# Designing a helical minibinder against a spider mite acyl-coenzyme A thioesterase 13

The chemical problem at this site is to cover exposed β-strands, where nonpolar side chains alternate with polar ones, while also accommodating loops that carry positive charges. The target is acyl-coenzyme A thioesterase 13 from Tetranychidae, and the binder is a three-helix protein of 66 residues. Every structure and outcome here is computed, and none rests on a binding measurement.

Target sequence: MSTPVLSVIRTLMKKRIERDNFDKILEKVVITNAGQGKLTAEMIVGQEHSNRSQNIHGGLIATLIDVLSTLALASTDVESSPDLNNFTESASASVQLNVTYIRPVSVGQTLLIECNTLNRGRTMAYLSVDLFNKNDGKLIARGSHTKILFTKTHSE

Starting binder sequence: SEDLSPEDAARIQAFLGQIEQVQADYIMGMIADGESKEDVDAPDESFQEALDEVKEHPRKFLEYLN

The two are predicted to dock like this:
């Protein structure tokens, strides 16, 4: 069942995919839960996601970590927003993205992606992501992501 | 209260360098895109505030570094 926060986060994801051709590779990601700085998503690995060995591309795993952890962080902004119909995502910049690759995942298998906001301070946020193979429950990769939070945006 | 170990100080210096590199790239990109000085100043200030916080409270950030 979709919550208001989940609905806004899914809309933000759609906007990213429509705006940025690079992010279009993520169109098959299904965000299943979002809120309180956390996000869960799934994606069936298709041919378009794979390397020559028919396993998910390592660069795509890094992209999933980057994009989905940022949306997990955004859920805290959504929850504090006075008007969800006019929500605008705050700008930020990535300073560090680290990925540890542990196991492959093959075409036809399903990724389970779990994102957390570990700490959100005034100037920075520290985010983590675990990726699992949903079929057998094994850890595929682990990521960390550090972002600078912009404290001031344009007035309307 | 006490000084950072040489290893921890090096980790903090590396982190400051990462922030400075991202700041430079971000700001140069905005300038290349024709953004006004006023529009560039706001994110530049946010980068500077992050740098200052790391310098003032380095131990706060060590647990989140590689």
């Amino acid at each position: 069942m979709s919550t208001p926060v989940l609905s806004v986060i899914r809309t933000l994801m759609k906007k990213r995919i429509e705006r940025d051709n690079f992010d279009k590779i993520l169109e098959k990601v299904v965000i299943t839960n979002a809120g309180q700085g956390k996000l869960t998503a799934e994606m069936i690995v298709g041919q378009e996601h794979s390397n020559r060995s028919q396993n998910i591309h390592g660069g795509l795993i890094a992209t999933l970590i980057d994009v989905l952890s940022t949306l997990a962080l955004a859920s805290t902004d959504v929850e504090s927003s006075p008007d969800l119909n006019n929500f605008t995502e705050s700008a930020s910049a990535s300073v560090q993205l680290n990925v540890t690759y542990i196991r492959p995942v093959s075409v036809g298998q399903t990724l389970l992606i779990e994102c957390n906001t570990l700490n959100r301070g005034r100037t920075m946020a520290y985010l983590s992501v675990d990726l699992f193979n949903k079929n057998d429950g094994k850890l595929i990769a682990r990521g960390s992501h550090t972002k600078i939070l912009f404290t001031k945006t344009h007035s309307e | 209260s006490e000084d950072l170990s040489p290893e921890d100080a090096a980790r903090i210096q590396a982190f400051l360098g990462q922030i400075e590199q991202v700041q430079a790239d971000y700001i140069m990109g905005m300038i290349a895109d024709g953004e006004s000085k006023e529009d560039v100043d706001a994110p530049d200030e946010s980068f500077q505030e992050a740098l200052d916080e790391v310098k003032e409270h380095p131990r706060k950030f060590l647990e989140y570094l590689n």

In the starting model, binder helix 1 lies across the target's Ala93, Val95 and Met124. Helix 2 covers target Ile148 and Phe150 and makes polar contacts with Arg122, Thr123 and Thr151, while helix 3 reaches target Asn119, Met124 and Tyr126. Each trial edits the template, meaning the best design so far, and is compared with it.

## F15L+E53D

With F15L+E53D, predicted binding is essentially unchanged. In helix 1, the binder's Phe15 rests against target Met124 and Thr146, whereas the smaller leucine only brushes Met124 and Tyr126. In helix 2, Asp53 keeps glutamate's hydrogen bond to target Thr123 and also nestles against that residue. The changes may be individually neutral or may cancel, and the template stays.

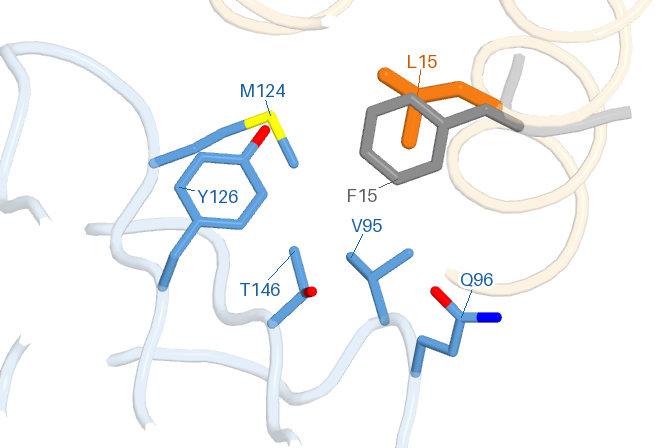
F15L near target Met124, Tyr126 and Thr146, with the old side chain gray, the new one orange and target residues blue. Throughout, dashed lines are the polar contacts of just the one model drawn; the description keeps to bonds found in a majority of the models.

## F47L+Y64R

F47L+Y64R scores far below the template, and the variant cannot be placed reliably on the target. The binder's Phe47 spans target Ala93, Ile148 and Phe150, a patch that leucine may fit poorly. Arginine at binder position 64 puts a charge where a ring lay against target Asn119 and Tyr126. Either edit could be responsible.

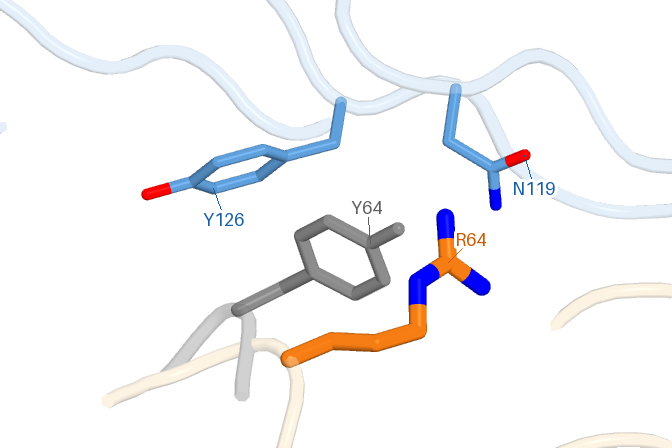
Y64R beside target Asn119 and Tyr126, with the variant laid onto the template's pose.

## Q18K+F47Y

Q18K+F47Y comes out far behind in the prediction, with no dependable binding geometry. Tyrosine keeps the ring at binder position 47 but adds a hydroxyl, which may be costly to bury against target Ala93, Ile148 and Phe150. The binder's Gln18 only grazes target Val95 and Gln96, though its replacement with a charged lysine could also contribute.

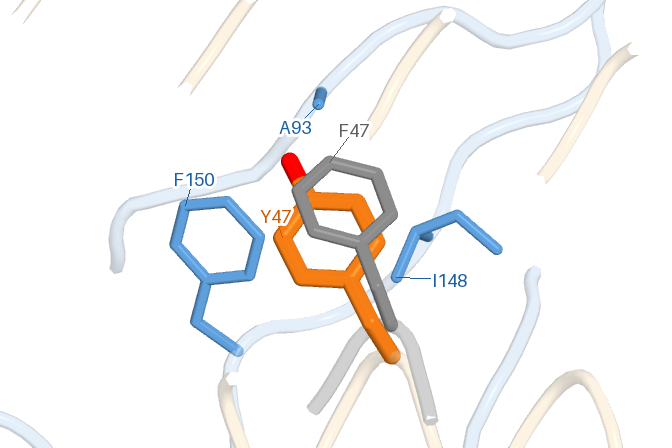
F47Y near target Ala93, Ile148 and Phe150, overlaid on the template's pose.

## D39E+E53R

Predicted binding is sharply reduced by D39E+E53R, and the binder's placement becomes uncertain. Its Asp39 has no stable contact to lose. Its Glu53, however, hydrogen-bonds to target Thr123, so arginine here would replace an acceptor and bring positive charge near target Arg122. That reversal is the likelier cause.

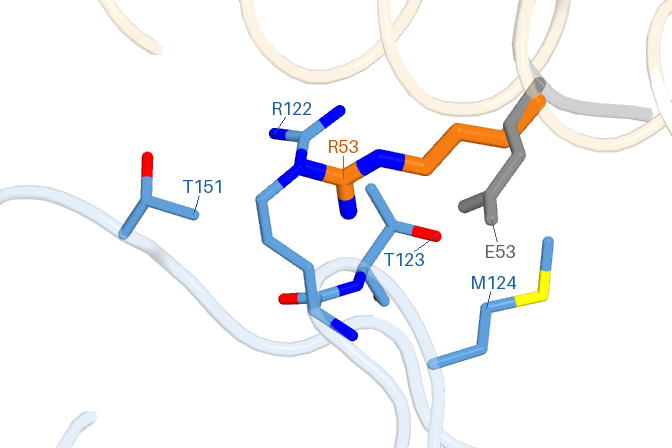
E53R near target Arg122, Thr123 and Met124, overlaid on the template's pose.

## F15R+V22Y

The F15R+V22Y variant is predicted to bind far more weakly, and its docking is unreliable. Both edits alter the nonpolar face of binder helix 1. Arg15 would bring a charge to target Met124, and Tyr22 needs much more room than the valine that touched target Val95. Both are plausible liabilities.

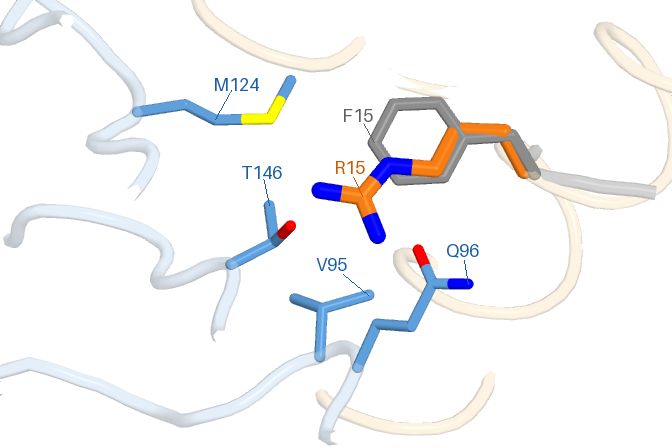
F15R near target Val95, Met124 and Thr146, overlaid on the template's pose.

## S46V+A50L

S46V+A50L scores far below the template and yields no trustworthy complex. The binder's Ser46 lies against target Phe150 and hydrogen-bonds to the backbone of Thr151, which a valine side chain cannot do. Its Ala50 sits against target Met124 and Ile148, where leucine's bulk could push helix 2 away from the strands.

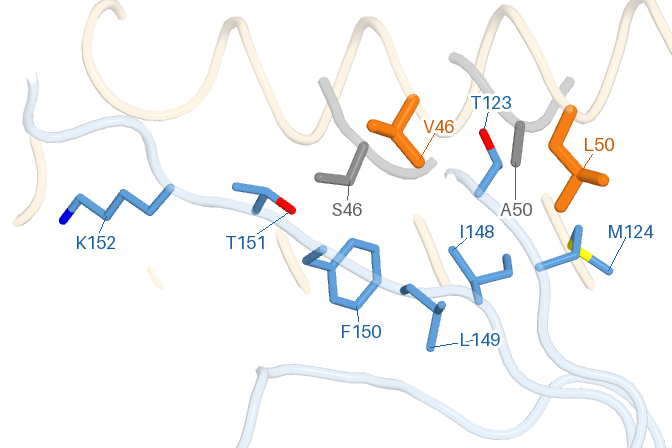
S46V+A50L near target Met124, Ile148, Phe150 and Thr151.

## Q18M+E49I

With Q18M+E49I, predicted binding is greatly reduced, and no arrangement of the two proteins is convincing. Isoleucine removes the salt bridge from binder Glu49 to target Arg122 and offers no polar group in its place. Methionine also removes the amide at binder position 18, near target Gln96. Either loss of polarity might matter.

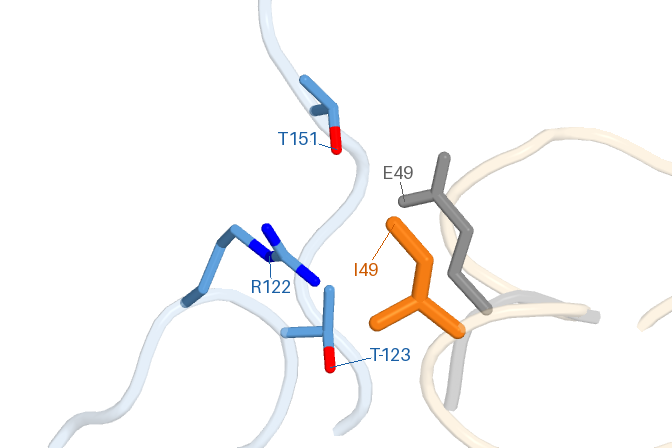
E49I near target Arg122, Thr123 and Thr151.

## F15I+E53Y

F15I+E53Y comes out far behind in the prediction, again without a reliable placement. Isoleucine branches next to the backbone and may suit binder helix 1, or the surface of target Met124, less well than phenylalanine or leucine. At binder position 53, a bulky ring replaces the carboxylate that bonded to target Thr123.

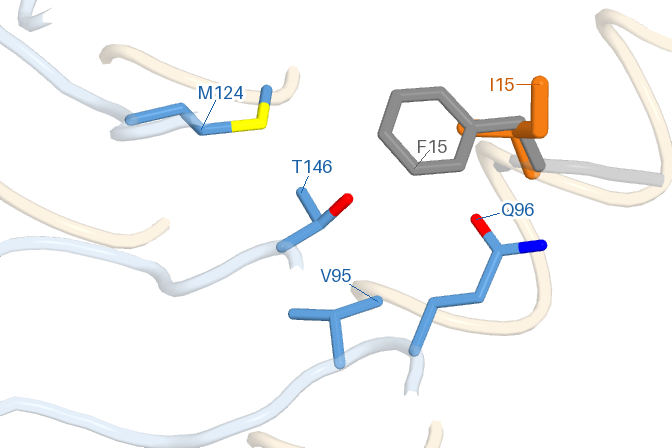
F15I near target Val95, Met124 and Thr146, overlaid on the template's pose.

## F15V+Y26F

F15V+Y26F is predicted to bind much more weakly, leaving its orientation unresolved. Valine at binder position 15 is both short and β-branched, so it may fail to cover target Met124. Phe26 retains the ring that lay against target Ala93 and Phe150. The lost hydroxyl has no modelled hydrogen bond to the target, but it cannot be ruled out as a cause.

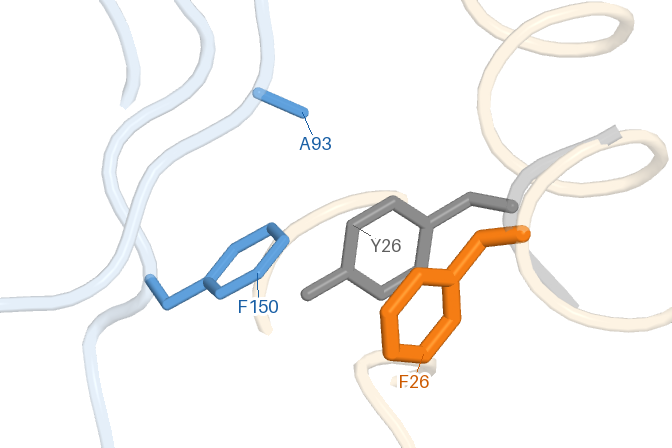
Y26F beside target Ala93 and Phe150, overlaid on the template's pose.

## P43V+E53D

P43V+E53D comes out ahead in the prediction and becomes the template. The binder's Val43 contacts target Phe150 as proline did, and it supplies a backbone NH that may steady helix 2. Asp53 again bonds to and rests against target Thr123. Elsewhere, binder Phe15 loses target Thr146 and binder Ala50 loses target Met124. Since E53D brought no gain alongside F15L, Val43 may be contributing, but neither edit is tested alone.

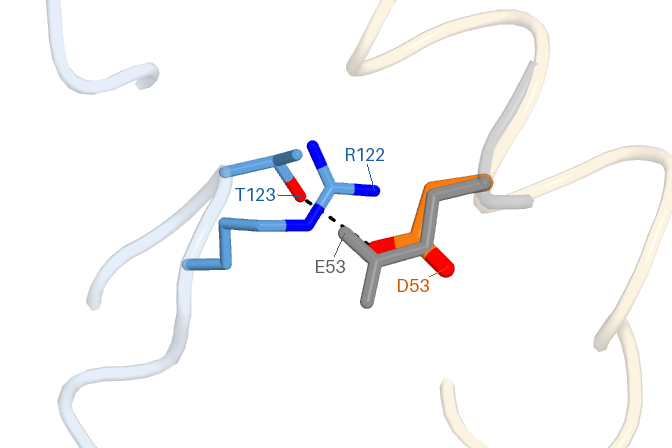
E53D beside target Arg122 and Thr123.

## F15L+F61H

Predicted binding is improved by F15L+F61H, and both edits are carried forward. In helix 3, the binder's Phe61 made only nonpolar contacts, with target Met124 and Tyr126. Histidine gives up Met124 but stays against Tyr126 and hydrogen-bonds to it, a good chemical match for a residue with both a ring and a hydroxyl. Binder Leu15 only skims the strands that phenylalanine pressed against.

The interface also shifts. Binder Ile19 and Ala50 now meet target Met124, and binder Glu49 meets target Thr123, while Asp53 loses Thr123 and Ala50 loses target Ile148. The new hydrogen bond is an attractive explanation, though this rearrangement may share in the gain.

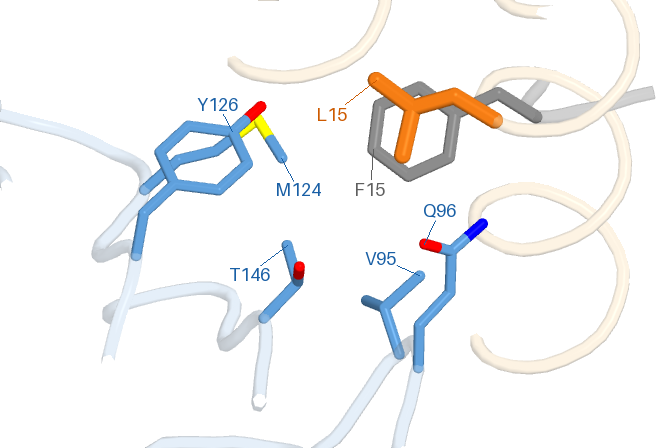
F15L near target Val95, Gln96, Met124 and Tyr126.

## E35D+F47M

E35D+F47M scores about level with the template and is not kept. Binder position 35 lies in a loop without lasting target contacts. Met47 covers target Ile148 and Phe150 as phenylalanine does, so a ring is not essential in this template. Methionine's flexible, nonpolar chain may adapt to the patch better than leucine or tyrosine. Nearby, binder Ala50 gains contacts while Ile19 and Tyr26 lose some.

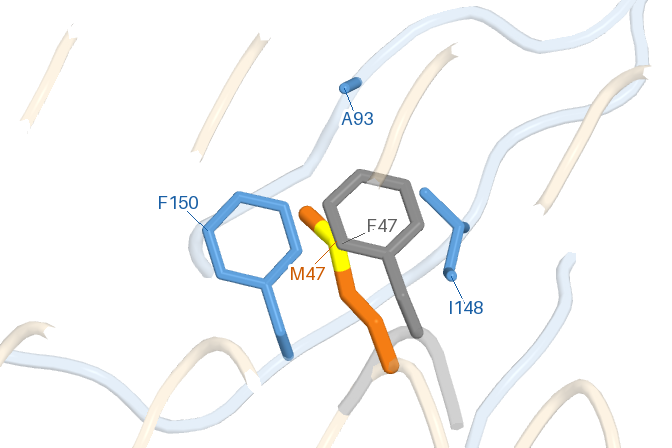
F47M near target Ala93, Ile148 and Phe150.

## D39Y+S46I

D39Y+S46I leaves predicted binding about unchanged, so the template stands. Binder Tyr39 loses the contact that aspartate makes with target His154 in this template. Ile46 trades the hydrogen bond to the target's Thr151 backbone for contact with Thr123, while keeping Phe150. Tolerance of a β-branched residue here points to A50L as the likelier problem in S46V+A50L, although the templates differ.

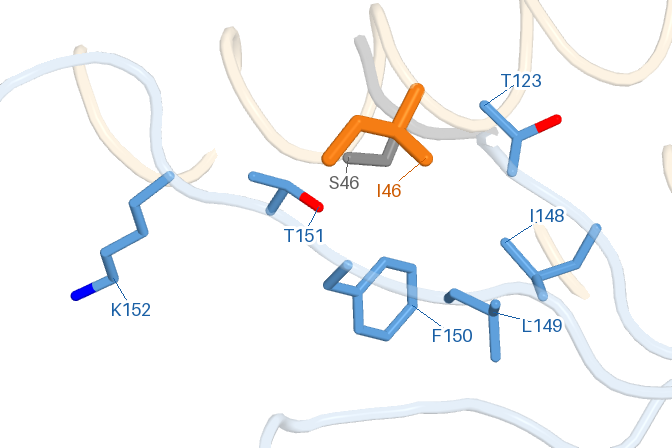
S46I near target Thr123, Phe150 and Thr151.

## Y64F+L65V

The Y64F+L65V variant is predicted to bind about as tightly as the template and is not adopted. Binder Phe64 covers target Leu118, Asn119 and Tyr126 just as tyrosine does, suggesting that the hydroxyl is dispensable. Binder Val65 makes firmer contact with target Tyr126 than leucine did, without a net benefit.

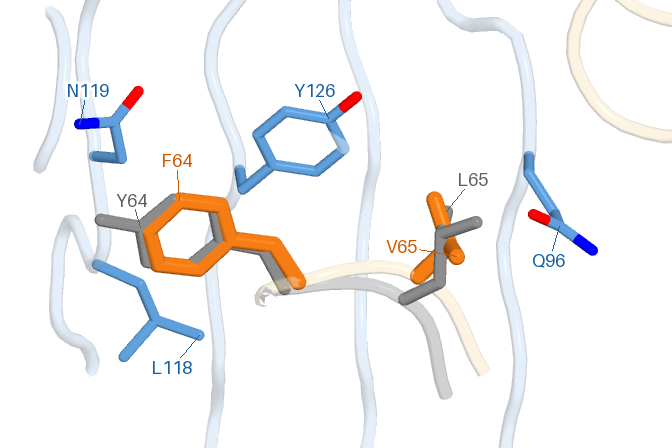
Y64F+L65V near target Gln96, Leu118, Asn119 and Tyr126.

## V54I+Y64V

V54I+Y64V scores below the template and is dropped. Binder position 54 only grazes target Met124 with either side chain. Val64 still reaches target Leu118, Asn119 and Tyr126, so the identity of its partners does not explain the decline. Valine probably covers them less fully than a ring, though Ile54 could also disturb the binder's own core.

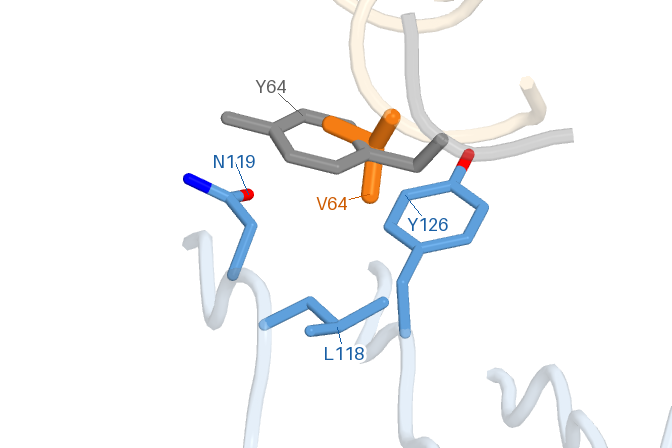
Y64V beside target Leu118, Asn119 and Tyr126.

## Q18T+E49Q

Predicted binding is effectively unchanged with Q18T+E49Q, and neither edit is kept. Binder Thr18 retains target Val95 but no longer reaches Gln96. Binder Gln49 loses contact with target Thr123 and replaces the salt bridge to Arg122 with a hydrogen bond. Set beside the isoleucine variant, this suggests that Arg122 favors a polar partner, which need not be charged.

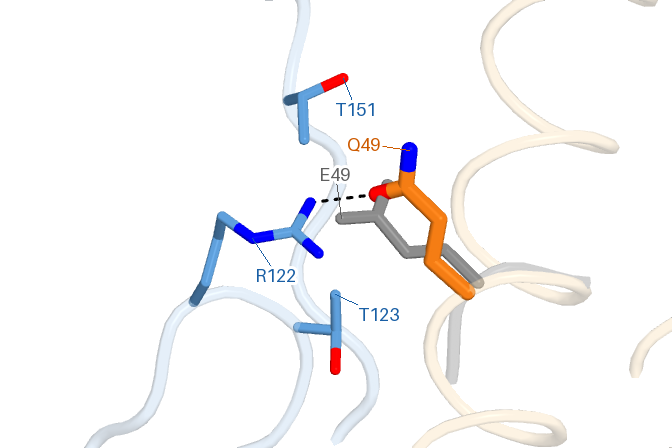
E49Q near target Arg122, Thr123 and Thr151.

## D39E+E45L

D39E+E45L comes out even in the prediction, leaving the template in place. Binder Glu39 loses aspartate's contact with target His154, and Leu45 loses glutamate's faint contact with target Lys152. Binder Gln18 meanwhile gains a hydrogen bond to target Gln96. The two edited positions appear peripheral, which supports E53R as the main liability in D39E+E53R.

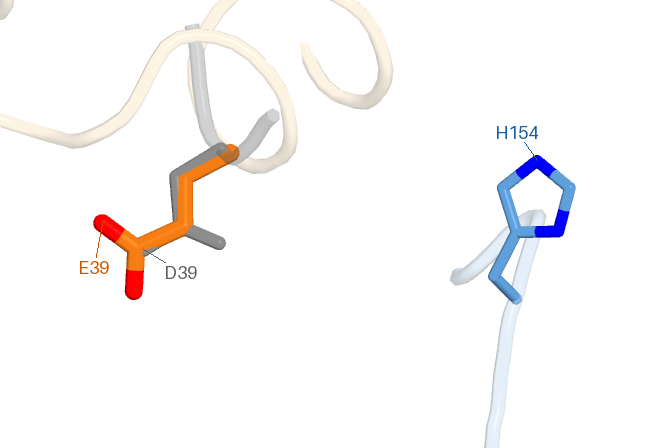
D39E near target His154.

## D33R+Y64F

D33R+Y64F is predicted to bind more tightly and becomes the template. Binder position 33, in helix 1, has no persistent target contact as either aspartate or arginine, and Phe64 keeps tyrosine's contacts with target Leu118, Asn119 and Tyr126. The contacts therefore do not explain the gain. Y64F was neutral alongside L65V, so Arg33 may help indirectly by changing the charge balance of this acidic binder, but its effect is not isolated.

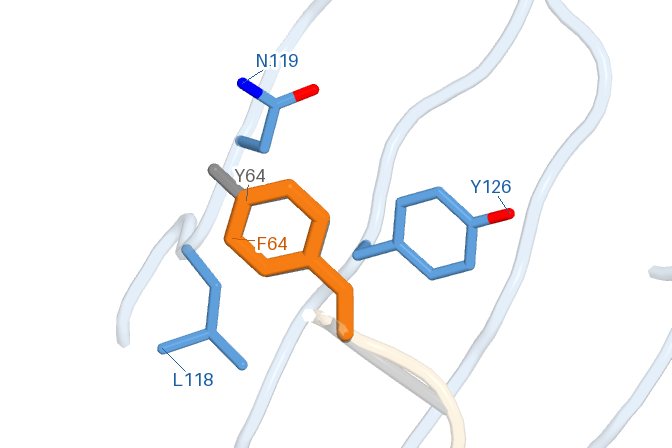
Y64F beside target Leu118, Asn119 and Tyr126.

## The resulting design

The best design carries F15L+D33R+P43V+E53D+F61H+Y64F. It scores far above the starting binder, and its interface is predicted with confidence.

Final binder sequence: SEDLSPEDAARIQALLGQIEQVQADYIMGMIARGESKEDVDAVDESFQEALDDVKEHPRKHLEFLN

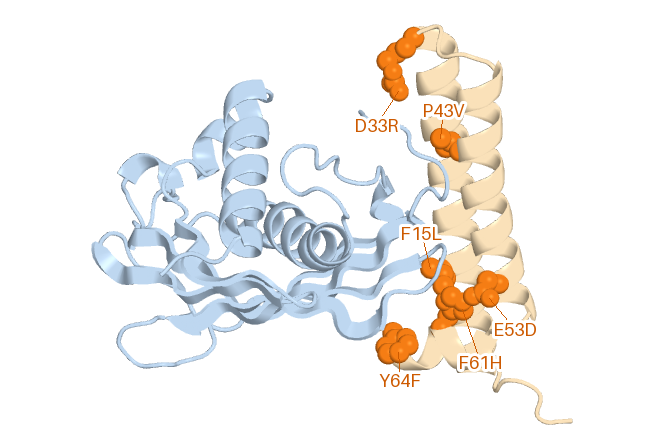
The final complex, with the target pale blue, the binder pale orange and side chains that differ from the start shown as orange spheres.

## What this target wants from a binder

The predictions favor a nonpolar center with polar partners at its edges. Binder Ile19 covers target Val95, Met124 and Ile148, while binder Tyr26, Val43 and Phe47 gather around target Phe150. Position 47 suits phenylalanine or methionine, and position 50, against target Met124, is best left small. Position 15 accepts leucine or phenylalanine.

On helix 3, the models favor histidine at binder position 61 to hydrogen-bond with target Tyr126, and an aromatic ring at 64 to cover target Leu118, Asn119 and Tyr126. Along the target's loops, Arg122 is served by glutamate or glutamine at binder position 49, and the Thr151 backbone by Ser46, although isoleucine is tolerated there. Binder position 53 is best kept acidic, even though its bond to target Thr123 does not persist.

The binder substitutions to avoid are arginine or β-branched residues at 15, bulk at 22 or 50, leucine or tyrosine at 47, isoleucine at 49, arginine or tyrosine at 53, and arginine or valine at 64. Each of these warnings comes from paired edits, so they mark predicted risks whose individual costs remain uncertain.